Recognition of dynein light chain by a minibinder

The target is dynein light chain from Clupeocephala: MAETVDGKKEDADYKRVQSFPLIRHTDMPEEMRVETMELCVTACEKFASNNESAAKMIKESMDKKFGSSWHVVIGEGFGFEVSHEVKNLLYMFFGGSLAVCVWKCS

The starting binder has 82 residues: GPARARRFVLRLDGRTYTVVVQGNRVRVYDADGNEVDFSEARLQAILFVAKGLIRNPGRRKITATSVDSDADRAVTLELEKQ

The predicted pose of the binder on its target:
Amino acid sequence: MAETVDGKKEDADYKRVQSFPLIRHTDMPEEMRVETMELCVTACEKFASNNESAAKMIKESMDKKFGSSWHVVIGEGFGFEVSHEVKNLLYMFFGGSLAVCVWKCS
Amino acid sequence: GPARARRFVLRLDGRTYTVVVQGNRVRVYDADGNEVDFSEARLQAILFVAKGLIRNPGRRKITATSVDSDADRAVTLELEKQ
């Protein structure tokens, strides 16, 4: 008698609650990428229903750590291929649906 | 041949604009048809959101939060296919 293990339904819900980040694109060096991703996760967790506060925190922290001027866009459900004209960019998803894009004008 | 121009309605700060995207170039016009001179940061944010609509054919509208580099103020960008 073959036995199948079908207990994965709760795992999918658990992963959504954990809000795993997914970096879609970045041209940052590895150390900067990790710091920036962790900052974005922290801001989105702290301000889970207030994208204005999250975006402000990210922008302010990036300016302090890496020099001005950083720009931030946060919204649901958008995805795109990044232009070569934008440098020092990290584009990630948080929680499967929230797009976070942060970049420096250079 | 040149990239196809795409048009969107942008709602921002209670005002409505027409956005024209062609390739990586973006122009914004107010309700009277005059080109507005948004900052490069704002134009880039509008372009990122517009690219999201272009690359997702089933999506009609995206609402995003952007922080201006000079103003320390968050703005809400609502972009919709025309």

The site spans several target strands, their adjoining loops and a neighboring helix. The binder's fourth strand pairs with a target strand, T65 and V67 forming backbone hydrogen bonds with target I74 and V72. The binder's first helix sets F48 against a hydrophobic patch made of target F80, V86, L89, C101 and W103.

All structures and outcomes here are computed rather than measured, so every statement about binding is a prediction. Each mutant is made from the best design so far, the incumbent, and compared with it; its changes are kept only if it comes out ahead. Residues belong to the binder unless assigned to the target.

1. T65→N + S66→V makes predicted binding far weaker. In the incumbent, T65 rests against target N51 and E52, while S66 grazes target V72 and V73. The mutant cannot be placed confidently on the target, and the effects of the two strand changes cannot be separated.

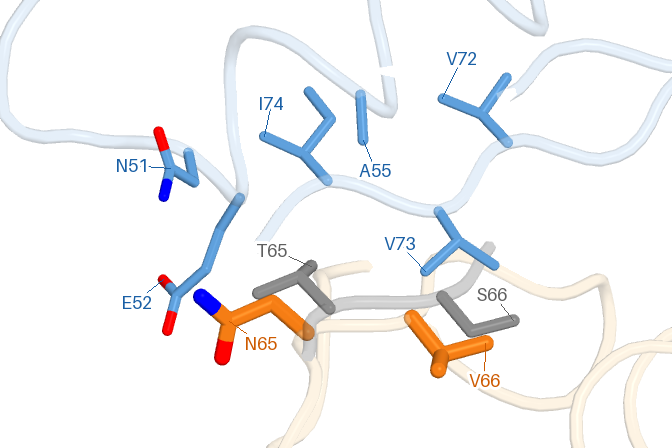
T65→N + S66→V beside target N51, E52 and V72 to I74, with old side chains gray, new ones orange and target residues blue. Dashes in these pictures mark polar contacts in a single prediction; the text follows the consensus of the predictions, so the two can differ.

2. T63→P + T76→E comes out far behind in the prediction. These threonines, on the fourth and fifth strands, make only glancing contacts. No reliable complex emerges; proline may distort the pairing strand, or the glutamate may repel nearby target E52.

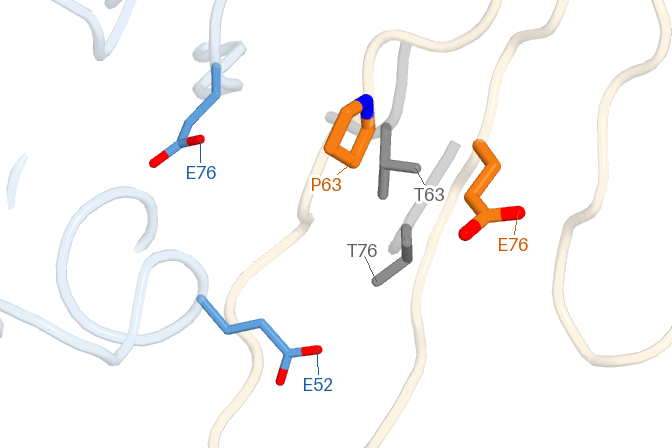
T63→P + T76→E overlaid on the incumbent's pose, with target E52 and E76.

3. V67→P is predicted to be very harmful. V67 bonds to the backbone of target V72 and leans on A55, K56 and K59 of the target helix. Proline has no amide hydrogen and suits strands poorly, which probably explains why the model finds no convincing fit.

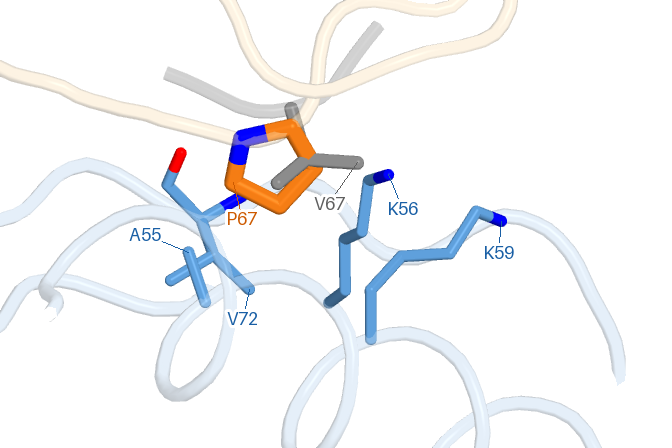
V67→P overlaid on the incumbent's pose, with target A55, K56, K59 and V72.

4. With T65→L, predicted binding is far weaker. Leucine could in principle keep the backbone bond to target I74, yet the binder's placement becomes uncertain. The space beside target N51 and E52 may favor threonine's small, polar, beta-branched side chain.

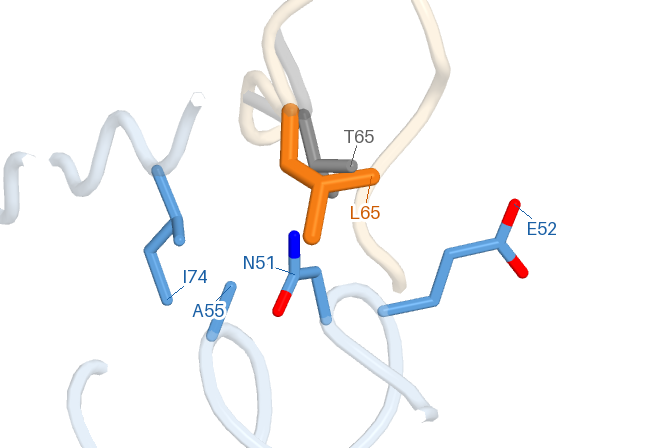
T65→L overlaid on the incumbent's pose, with target N51, E52, A55 and I74.

5. N56→H + D68→P falls behind in the prediction. Both original residues lie in loops, brushing target G79 and K59 respectively. Proline might strain the backbone just beyond the pairing strand, but there is no dependable structure, and the histidine may also contribute.

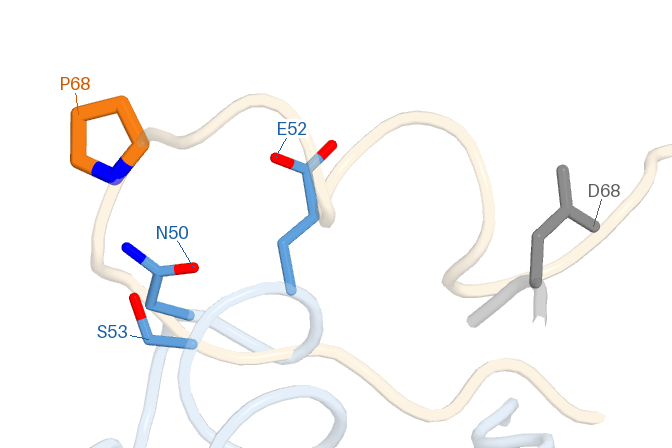
D68→P overlaid on the incumbent's pose, with target N50, E52 and S53.

6. A41→N + F48→Y is predicted to be very harmful. On the helix, A41 meets target H71 and F48 fills the hydrophobic patch. Both replacements add bulk and polarity where the surfaces touch, so either could account for the absence of a well-defined complex.

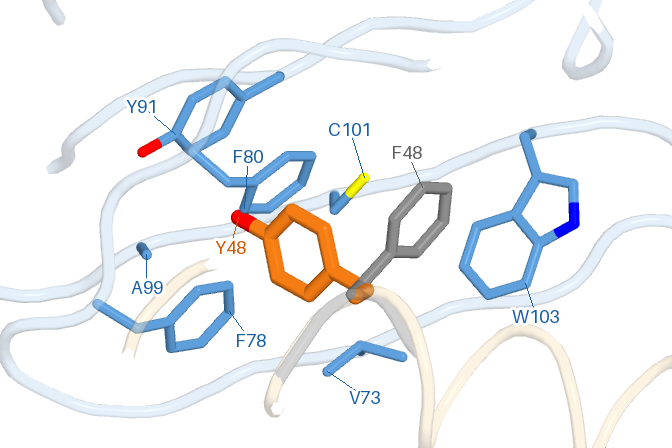
F48→Y overlaid on the incumbent's pose, with target F78, F80, C101 and W103.

7. G1→S + E40→P gives weaker predicted binding. G1 has no lasting contact, whereas E40 lies against target C105. Proline may disturb the helix, although the mutant's position is unresolved and neither change is tested alone.

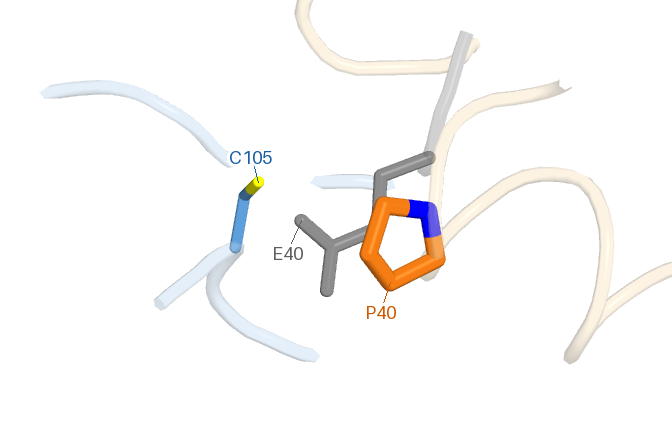
E40→P beside target C105.

8. R55→K + V67→E ends far behind in the prediction. In the incumbent, R55 on the helix lies against target F80, and V67 joins the paired strand to the target helix. No trustworthy arrangement is found; lysine lacks arginine's flat packing face, and glutamate may fit poorly in place of a compact hydrophobic group.

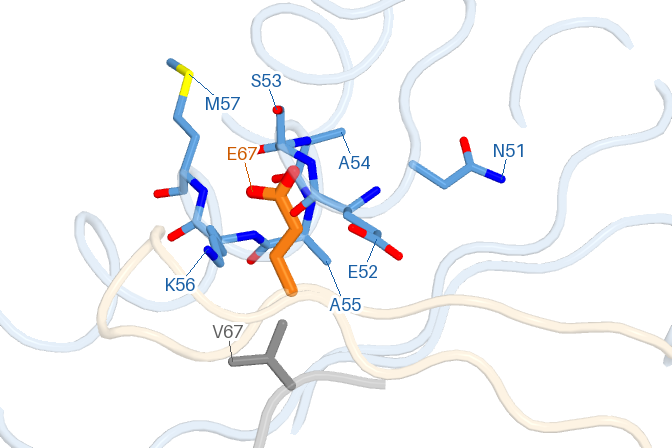
V67→E overlaid on the incumbent's pose, with target N51 through M57.

9. G52→Q is predicted to be harmful. This helix glycine just reaches target F78, G79 and F80. The mutant has no settled placement, and a plausible reading is that the close approach leaves too little room for glutamine.

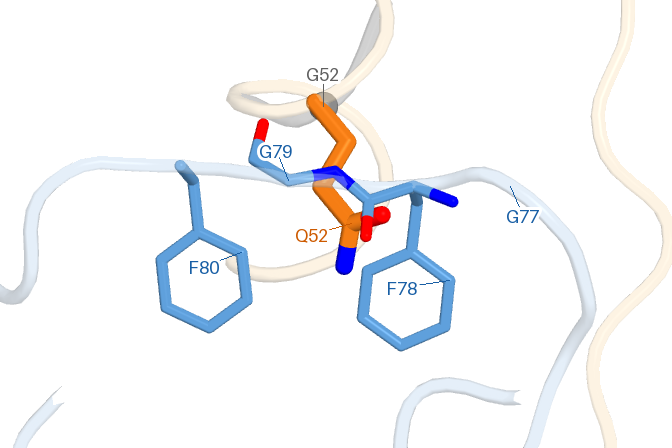
G52→Q overlaid on the incumbent's pose, with target G77 through F80.

10. For T65→N + S69→M, predicted binding is far weaker. The binder's S69 loop originally skims target K59 and S69 to H71, and the new contacts cannot be read reliably. Every mutant lacking T65 has fared badly, which points toward the threonine without clearing the methionine.

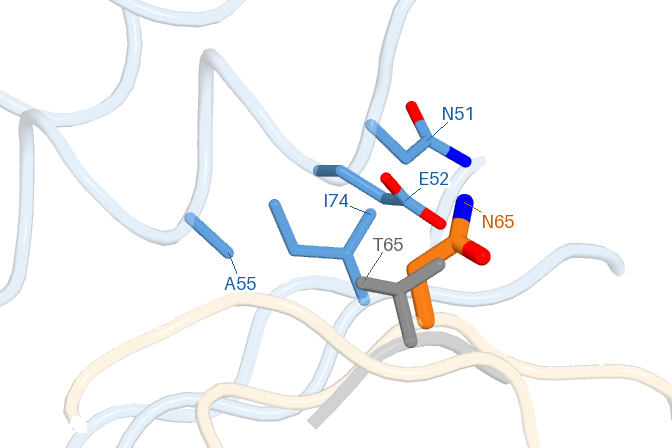
T65→N overlaid on the incumbent's pose, with target N51, E52, A55 and I74.

11. E40→K + A64→P comes out far behind in the prediction. One change reverses a charge beside target C105; the other puts proline into the pairing strand, where alanine lightly touches target V73 to G75 and F78. Disrupted pairing is plausible, but the modeled complex is too uncertain to show it.

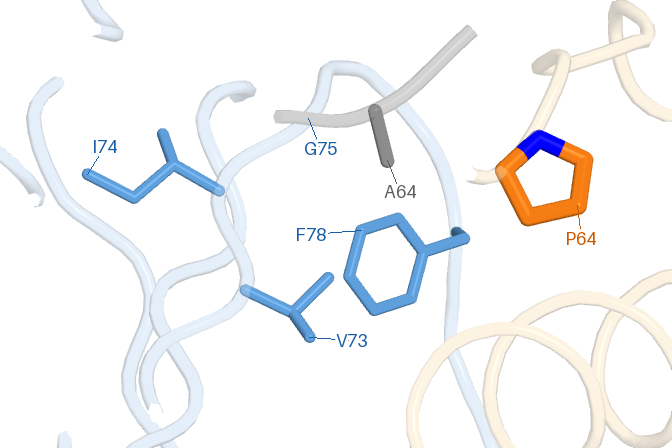
A64→P overlaid on the incumbent's pose, with target V73, I74, G75 and F78.

12. N24→R + G58→D comes out ahead in the prediction and becomes the incumbent. Where the loop residue N24 only grazes target S83 and E85, the longer, positive arginine lies against target E81 and forms a salt bridge with it. Q44 gains hydrogen bonds to the backbone of target E81 and S83 and to that serine's side chain, while F48 loses contact with target V86, and K51 with target F80. Loop position 58 has no steady contact before or after, so arginine is the likelier contributor, though it is not tested alone.

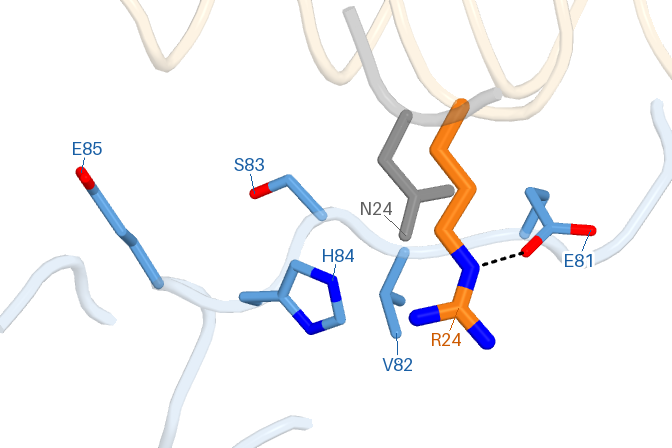
N24→R beside target E81 through E85.

13. D70→E makes predicted binding far weaker than the new incumbent's. This loop aspartate has no consistent partner on the target, yet one extra methylene group leaves the complex ill-defined. The contacts do not explain the result.

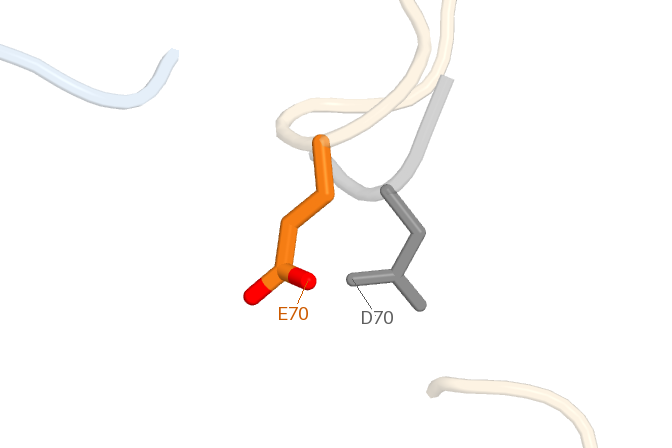
D70→E, with no target residue close enough to draw.

14. S66→A is predicted to be harmful. Serine and alanine both make only faint contact with target V72 and V73, and the differences appear elsewhere. R24 trades packing against target E81 for a salt bridge with target E85, and R55 picks up target E81. Q44 loses its bonds to the backbone of target E81 and S83, which may account for the setback in this background.

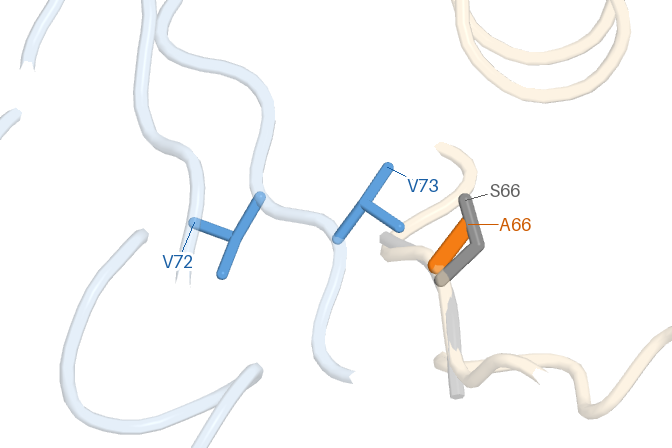
S66→A beside target V72 and V73.

15. Q44→Y + A45→L lands far behind in the prediction. Besides making its hydrogen bonds, Q44 nestles against target V82, V86 and W103, while A45 meets target V73. No credible fit remains, perhaps because tyrosine cannot reproduce the amide's bonds or because the larger side chains crowd the helix off the surface.

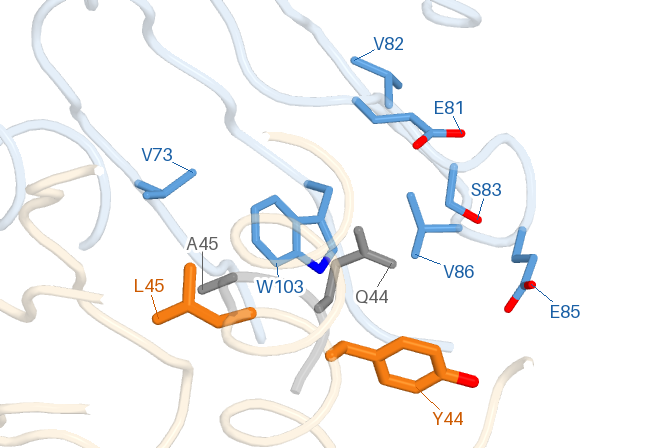
Q44→Y + A45→L beside target V73, E81 to S83, V86 and W103.

16. With D68→L, predicted binding is stronger, and the change is kept. The aspartate scarcely reaches target K59 and H71, whereas leucine settles against target H71 and W103, whose rings probably suit a nonpolar neighbor better than a carboxylate. The binder's S69 also gains a hydrogen bond to the backbone of target W70, although A45 loses its packing against target V73.

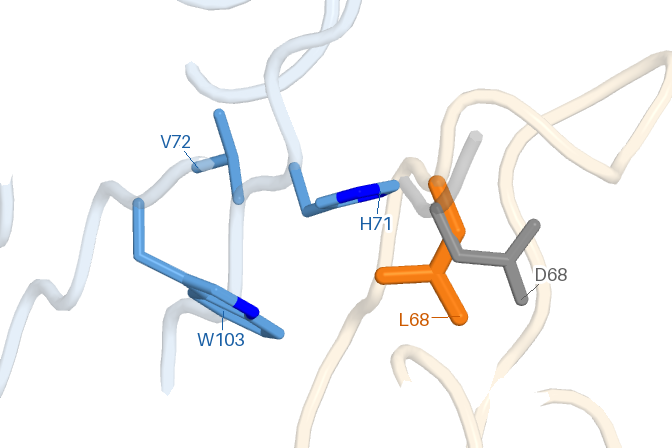
D68→L beside target H71, V72 and W103.

17. A31→E + S66→A comes out far ahead in the prediction, and both changes are kept. Loop position 31 has no stable contact in either form, and position 66 still only brushes target V72 and V73. R24 and L47 gain packing against target S83, while Q44 loses target V86. These shifts do not readily explain so large a gain. Since S66→A alone falls behind in mutant 14, the difference may involve E31, the presence of L68, or both.

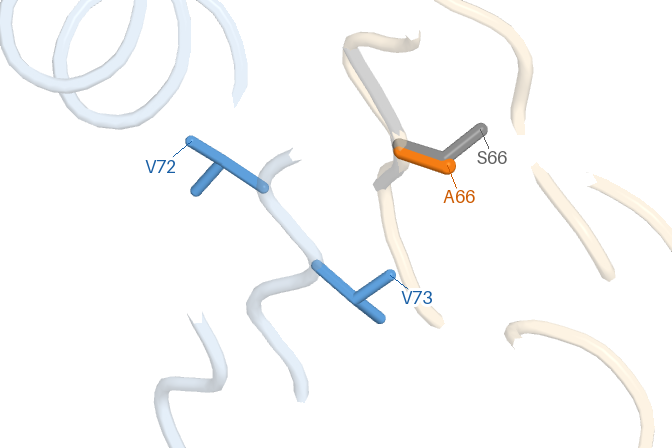
S66→A next to target V72 and V73.

The best design overall is mutant 17, which carries N24→R + A31→E + G58→D + S66→A + D68→L. Its interface is modeled with confidence, and its predicted binding is far stronger than that of the starting binder.

Its sequence is: GPARARRFVLRLDGRTYTVVVQGRRVRVYDEDGNEVDFSEARLQAILFVAKGLIRNPDRRKITATAVLSDADRAVTLELEKQ

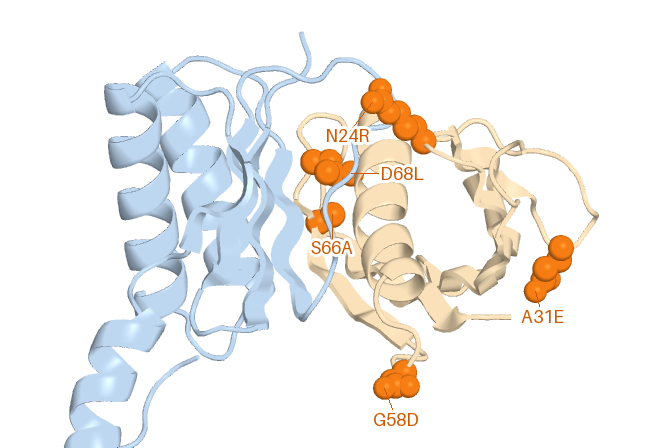
The whole final complex, with the target pale blue, the binder pale orange and side chains that differ from the start shown as orange spheres.

For this target, the predictions favor an unbroken binder strand paired with target V72 and I74. Threonine at 65 and valine at 67 supply the backbone bonds and turn compact, branched side chains toward the target helix. Just beyond them, a hydrophobic leucine at 68 covers target H71 and W103.

On the binder helix, the favored arrangement keeps phenylalanine at 48 against target F78, F80, C101 and W103, glutamine at 44 bonded to target E81 and S83, and small residues at 41, 45 and 52. Arginine at 24 adds packing along target E81 to S83. Apart from glycine at 52, these preferences rest on contacts and paired changes.

The predictions argue against proline in or near the pairing strand, leucine or asparagine at 65, and added bulk where the helix approaches closely. They also favor keeping aspartate at 70, a reminder that a residue without steady target contacts is not necessarily free to change.